# Shaping a minibinder against a bacterial FMN-binding domain protein

An arginine stands on a β-strand of the target, a bacterial FMN-binding domain protein, offering a binder both a positive charge and a long hydrocarbon stem. Around it lie other strands and loops that mix polar and hydrophobic side chains. Our binder is a 78-residue minibinder. All structures and binding effects described here are computed, and none has been measured.

Target sequence: MKHILLLSLLIFSLTNSLSAEVLLSPIDAMKENYSQTATIRKKNILLSSAMFKKIQSSAKVKLQTKIYRIYIAEKRGKILGYGILINKKVRSKNAVVMYLITKDGVLKGIEVIAFNEPHEYIPSKTWTSQFQNIPTNKMLKLSRDIPTITGATLSARSITDGSRIAFAIYNELLQEK

Starting binder sequence: EEYLDEEEQEDLIEMLDGQLTKKDKKILRKAMKKHSVNGKVNKESASKIIADLPKKLPPSVVNSITIMLYVMLGIPSQ

Structure prediction before any mutation:
Amino acid sequence: MKHILLLSLLIFSLTNSLSAEVLLSPIDAMKENYSQTATIRKKNILLSSAMFKKIQSSAKVKLQTKIYRIYIAEKRGKILGYGILINKKVRSKNAVVMYLITKDGVLKGIEVIAFNEPHEYIPSKTWTSQFQNIPTNKMLKLSRDIPTITGATLSARSITDGSRIAFAIYNELLQEK
Amino acid sequence: EEYLDEEEQEDLIEMLDGQLTKKDKKILRKAMKKHSVNGKVNKESASKIIADLPKKLPPSVVNSITIMLYVMLGIPSQ
Repeated sequence: MKHILLLSLLIFSLTNSLSAEVLLSPIDAMKENYSQTATIRKKNILLSSAMFKKIQSSAKVKLQTKIYRIYIAEKRGKILGYGILINKKVRSKNAVVMYLITKDGVLKGIEVIAFNEPHEYIPSKTWTSQFQNIPTNKMLKLSRDIPTITGATLSARSITDGSRIAFAIYNELLQEK
Repeated sequence: EEYLDEEEQEDLIEMLDGQLTKKDKKILRKAMKKHSVNGKVNKESASKIIADLPKKLPPSVVNSITIMLYVMLGIPSQ
């Protein structure tokens, strides 16, 4: 009993310190958006120099990295769709957003996975719900396609720009040709 | 039983390339090697790594590393 109590206190302290900034696990986000019974695979995609240039040109957004984490939802051996993680700065700190793109190239939603800026800059569910039913061949533009957020324009811009990167990754690397 | 193998540890560093200097990357690699278990970084390893990084790295860099490490390990918010 003493050893279990001491371990529990240590785990509690570390867990509280470590979990403050991640809002939703990527696996849970995939299951909530595709299927609770889906198998979720994870994969890192490393862009070659040529693909990096192609995606950057297509997205019209400067890429900060050449490696991207994606999640793949499968059920009975068939792909349902993808979750593409985009890590971008909002103001001075990072947010991680998952872009949920079906196997047929339709953005069905987004999930804010992690957010390092003050919580008042986290976009509302109402605002994020606009990121649905959008084909990946559309380049989303803040104010034209996606309204900005009063007091959180940098969050809105970062997430909207991130969709361009996610769409380009899907179009170039995940879409069946 | 989520963990980062050696390849995924390098993937983490590369995912943060635009946010880490060469010195920052060296410090992160050293911390991951120090606290890995059989070449793997698990939840307990991550806790120890995150505790060590502020000794040598500024808060903004530590925050960027912490977020991606926990995202890749699948650790949810509380």

In the starting model, the binder's first helix lies against target N44, I67 and R69, the arginine in question. Its fourth helix reaches target V22, R69, N87 and N94, and its C-terminal tail runs beside V22. Each design is made from, and compared with, the best one so far, called the parent. Changes always refer to binder residues.

## Design 1: S77→M

With S77→M in the binder's tail, predicted binding is unchanged. Serine packs against target V22 and hydrogen-bonds to its backbone, while the main chains of these residues also pair with each other. Methionine keeps only the main-chain pairing. Elsewhere, binder Y3 gains a backbone hydrogen bond to target K42, and binder Q19 loses its bond to target N94. The serine hydroxyl appears dispensable, but methionine offers no advantage, so the starting design remains the parent.

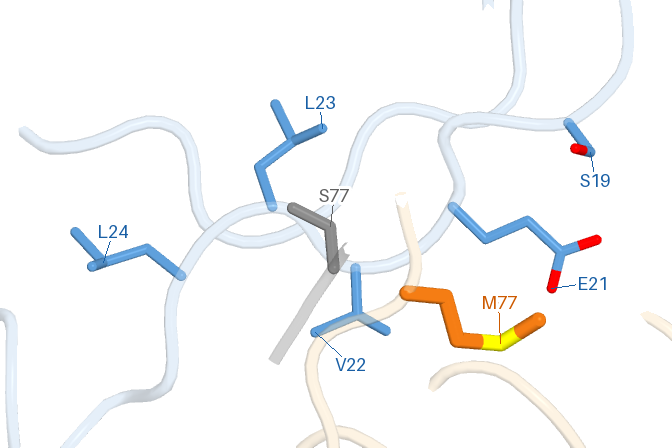
S77→M beside target E21, V22 and L23, with the old side chain in gray, the new one in orange and target residues in blue. Here and below, any dashes link polar atoms that lie close in one sampled model; a bond that most other predictions lack is treated as absent in the text.

## Design 2: Q19→E

The change Q19→E, in the first helix, is predicted to stabilize the complex. Glutamine hydrogen-bonds to target N94. Glutamate, nearly identical in shape, preserves that bond and adds a salt bridge with target K89. The new charge pairing probably accounts for the gain, even though binder I67 stops packing on target N116 and binder S77 on target V22. This design becomes the parent.

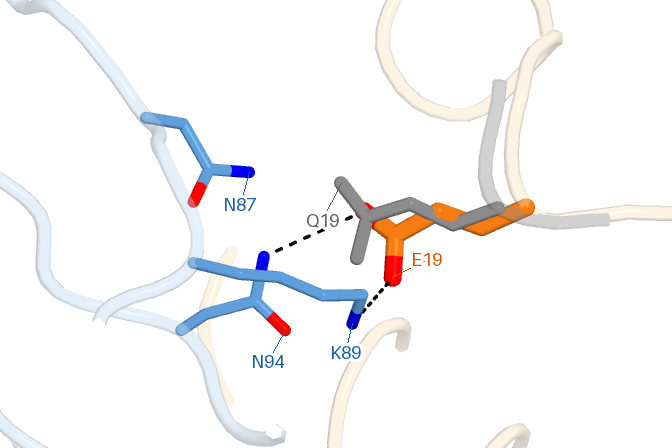
Q19→E with target N87, K89 and N94.

## Design 3: Q78→R

Q78→R, at the binder's C-terminus, leaves predicted binding essentially where it was. Neither glutamine nor arginine holds a steady contact with the target, so the added charge has no evident partner. Neighboring binder S77 picks up a hydrogen bond to the backbone of target A20, to little effect. The change is not kept.

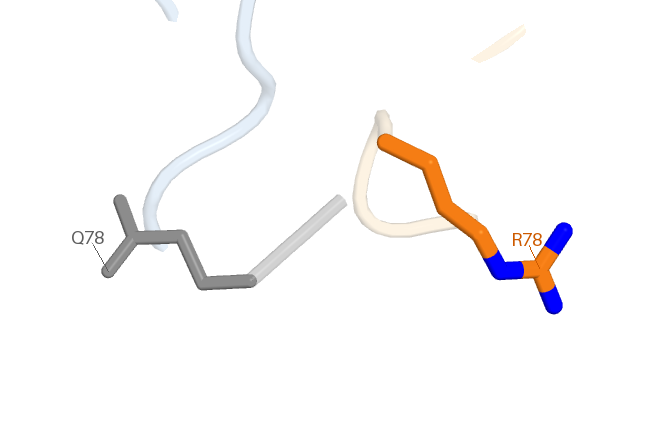
Q78→R, with the old binder laid onto the new pose and no target residue near enough to draw.

## Design 4: L57→F

Predicted binding is unchanged by L57→F, in a binder loop. Both leucine and phenylalanine lack lasting contact with the target. Farther away, binder Y3 gains a backbone hydrogen bond to target K42, while binder E14, M15 and E19 lose contacts with target T65, N44 and N94, respectively. Evidently such contacts can shift without moving the overall prediction. The parent stays.

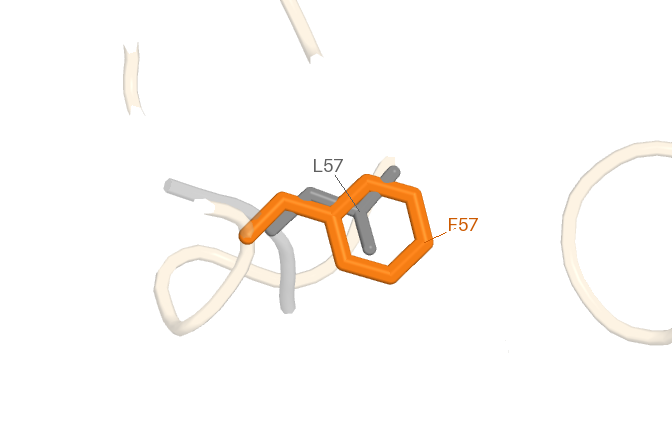
L57→F, with no target residue close enough to be shown.

## Design 5: Q78→F

Placing Q78→F at the end of the tail is predicted to destabilize the complex. Phenylalanine packs against target L23, where glutamine has no stable partner. That hydrophobic pairing looks attractive, and the contacts do not explain the decline. An extra contact is no guarantee of a better design, and Q78 is retained.

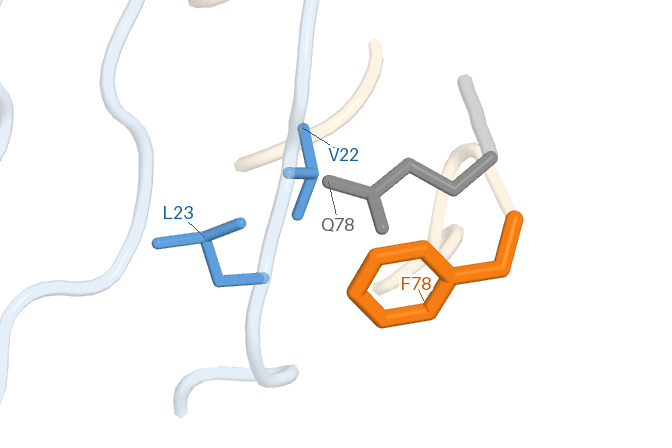
Q78→F next to target V22 and L23.

## Design 6: M15→Y

With M15→Y in the first helix, predicted binding is sharply reduced. Methionine lies across target N44, I67 and R69. Tyrosine keeps I67 but leaves N44 and R69, instead packing on and hydrogen-bonding to target T65 and N87. Hydrogen bonds from binder E19 and S64 to target N94 disappear, as does the one from binder E14 to target T65. A flexible methionine can probably mold itself to this strand surface in a way that a broad, rigid ring cannot. The parent keeps M15.

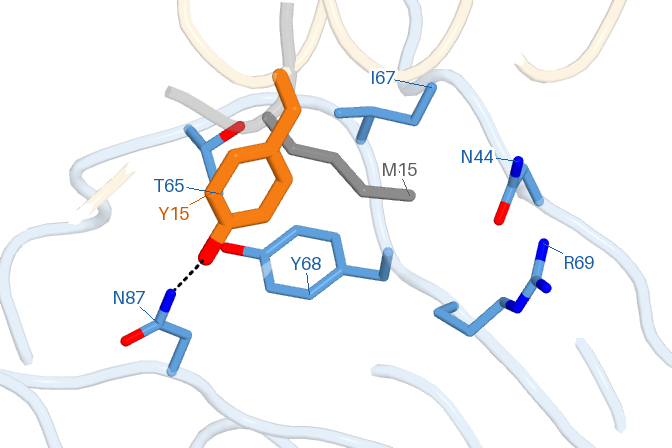
M15→Y among target N44, T65, I67, R69 and N87.

## Design 7: M15→H

M15→H is predicted to destabilize the complex severely. The model cannot place this binder on the target with confidence, so we cannot say what replaces methionine's packing on target N44, I67 and R69. Histidine is smaller than tyrosine, which suggests that size alone is not the problem. Both put a stiff ring with polar atoms where a pliable, nonpolar chain sits in the parent. Methionine stays.

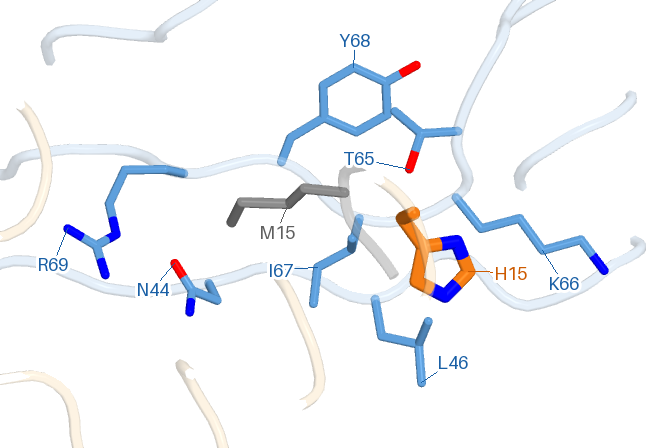
M15→H, with the variant laid onto the parent's pose near target N44, I67 and R69.

## Design 8: E14→D

Shortening a first-helix side chain with E14→D reduces predicted binding. Glutamate packs on target I67, and its backbone hydrogen-bonds to target T65. Aspartate retains the packing but loses the bond, and binder E19 also lets go of target N94. Since the charge is the same, the likelier causes are aspartate's shorter reach and weaker preference for helices, which may disturb how this segment sits. The change is discarded.

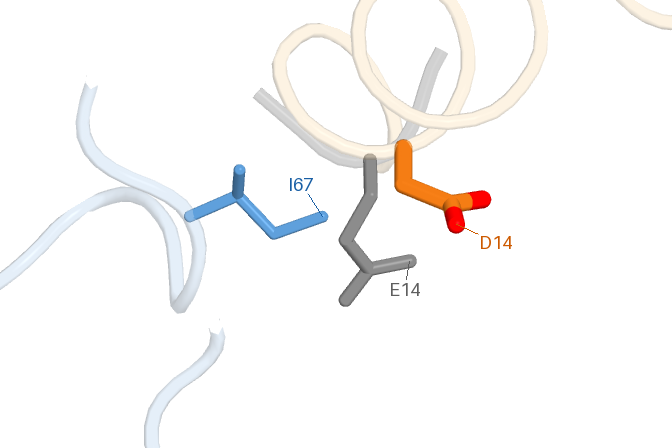
E14→D against target I67.

## Design 9: E8→Q

Predicted binding is reduced when E8→Q removes a charge from the first helix. In the parent, glutamate forms salt bridges with target K42 and R69. Glutamine is about the same size but neutral, and merely grazes R69. Binder I67 regains its packing on target N116, without making up the difference. This basic patch seems to call for a negative charge, and E8 remains.

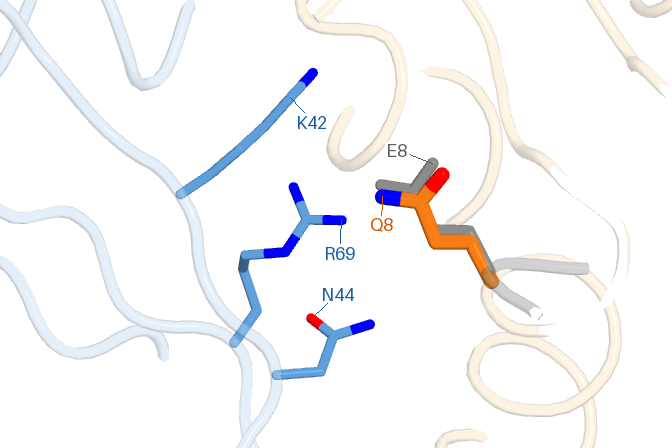
E8→Q facing target K42, N44 and R69.

## Design 10: G18→S

G18→S, also in the first helix, improves predicted binding. Glycine and serine each make only glancing contact with target Q64, so the contacts offer no explanation. One possibility is that replacing the very flexible glycine steadies the helix. The design with S18 becomes the parent.

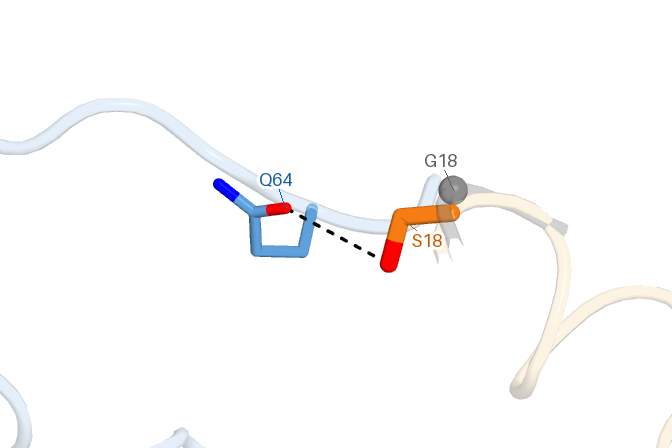
G18→S near target Q64.

## Design 11: G74→D

In the loop after the fourth helix, G74→D is predicted to stabilize the complex. Glycine only brushes target S25 and P26. Aspartate packs on target S25 and I27 and hydrogen-bonds to S25 and to the backbone of I27. These residues lie at the start of a target helix, where exposed backbone NH groups are natural partners for a short acidic side chain, a plausible source of the gain. Binder P54 and I67 also begin to pack on target L18 and A20, respectively. D74 is carried forward.

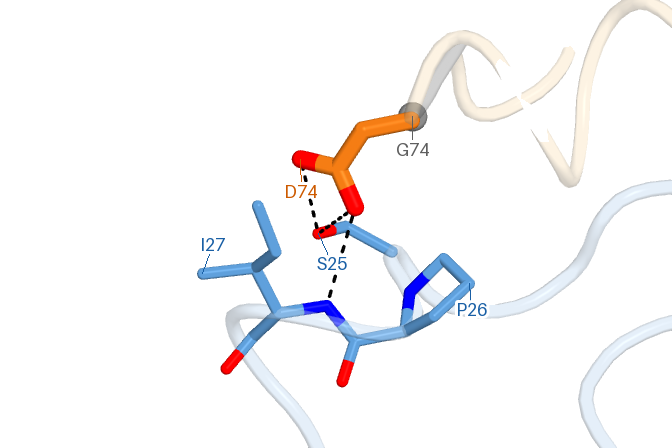
G74→D beside target S25, P26 and I27.

## Design 12: D11→G

D11→G, in the first helix, brings a large reduction in predicted binding. Aspartate hydrogen-bonds to target N44 and packs on both N44 and target I67, whereas glycine hardly reaches I67. The whole binder shifts: its M15 leaves target N44 and its E19 loses target K89, although its Y70 now packs on target V22. D11 probably helps hold the helix in register, and glycine may also loosen the helix itself. The parent is kept.

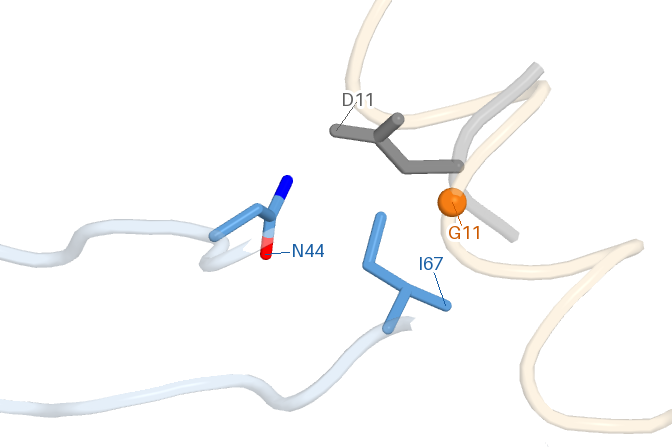
D11→G with target N44 and I67.

## Design 13: Y3→S

Near the binder's N-terminus, Y3→S makes no appreciable difference to predicted binding. Tyrosine only skims target K42, and serine does the same, so the ring seems to contribute little. Binder P54's packing on target L18 and binder S77's hydrogen bond to the backbone of target A20 vanish at no evident cost. The change is not adopted.

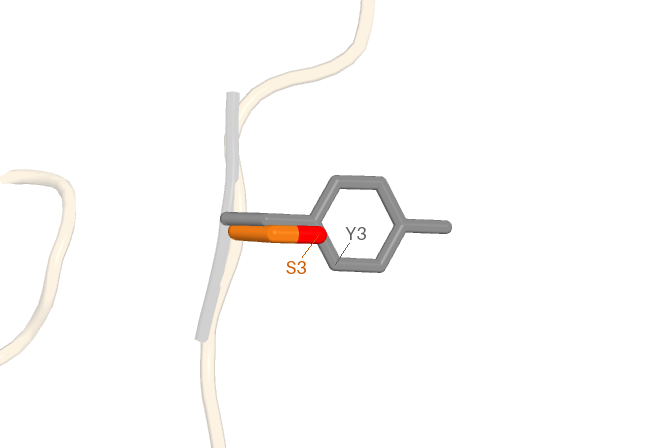
Y3→S, with no target residue within drawing range.

## Design 14: E14→L + S77→W

Predicted binding is improved by E14→L + S77→W, which alters the first helix and the tail together. Leucine preserves glutamate's packing on target I67 and its backbone hydrogen bond to target T65. Unlike aspartate, it favors helices, and its nonpolar side chain suits an isoleucine neighbor. Tryptophan gives up serine's side-chain hydrogen bonds to the backbone of target A20 and V22, along with packing on target E21. It rests against A20 and V22 and keeps the main-chain pairing with V22.

Elsewhere, binder S18 hydrogen-bonds to the backbone of target Q64, and binder E19 trades its salt bridge with target K89 for a hydrogen bond to target N87. Binder N63 replaces binder T66 against target A20, and binder P54 leaves target L18. Neither change is tested alone, so the gain cannot be assigned to either. Both enter the new parent.

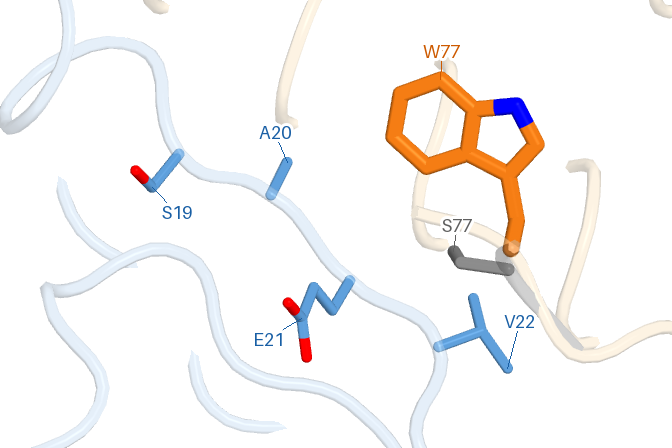
The S77→W change of this pair, alongside target S19, A20, E21 and V22.

## Design 15: I75→V

Trimming a tail residue with I75→V leaves predicted binding unchanged. Isoleucine and valine both lie at the fringe of target V22, so the missing carbon has little to affect. Binder E19 switches from its hydrogen bond with target N87 back to a salt bridge with target K89, while binder E2 and S60 gain packing on target I27 and S92, respectively. The parent stands.

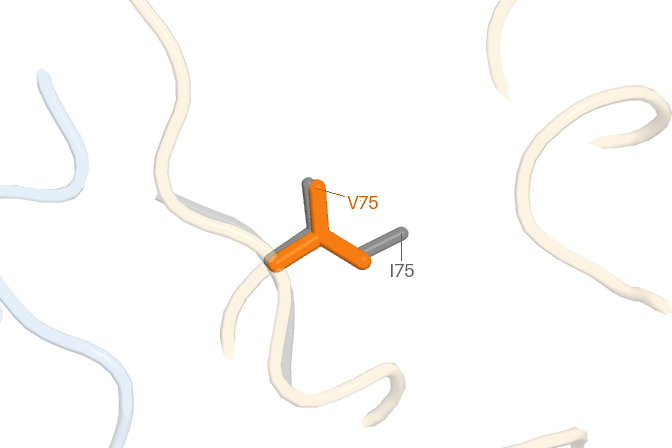
I75→V near target V22.

## What this target wants from a binder

The best design is design 14, which carries E14→L + G18→S + Q19→E + G74→D + S77→W. Its predicted binding is greatly improved over the start, and its interface is modelled with confidence.

Final binder sequence: EEYLDEEEQEDLILMLDSELTKKDKKILRKAMKKHSVNGKVNKESASKIIADLPKKLPPSVVNSITIMLYVMLDIPWQ

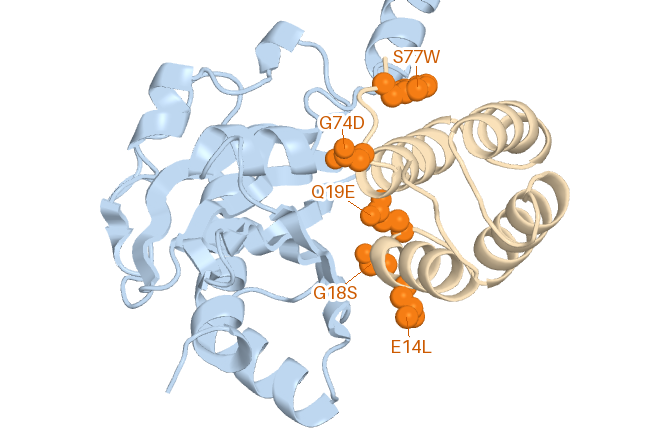
The whole final complex, with the target in pale blue, the binder in pale orange and the side chains that differ from the start as orange spheres.

The predictions favor a first helix anchored by binder D11 and M15: a short polar side chain bonding to target N44, and a flexible nonpolar one spanning target N44, I67 and R69. They also favor well-placed acids, with binder E8 facing target R69, binder E19 among target N87, K89 and N94, and binder D74 at target S25 and I27. Serine is preferred to glycine at binder position 18. Leucine at 14 and tryptophan at 77 are favored as a pair, covering target I67 and the A20–V22 loop.

Binder N63, S64, I67, M68, V71 and M72 complete the modelled interface from the fourth helix, but their preferences are untested. The changes tried at binder positions 3, 57 and 75 make little difference. The predictions argue most strongly against tyrosine or histidine at 15 and glycine at 11, and also against neutralizing E8, aspartate at 14 and phenylalanine at 78.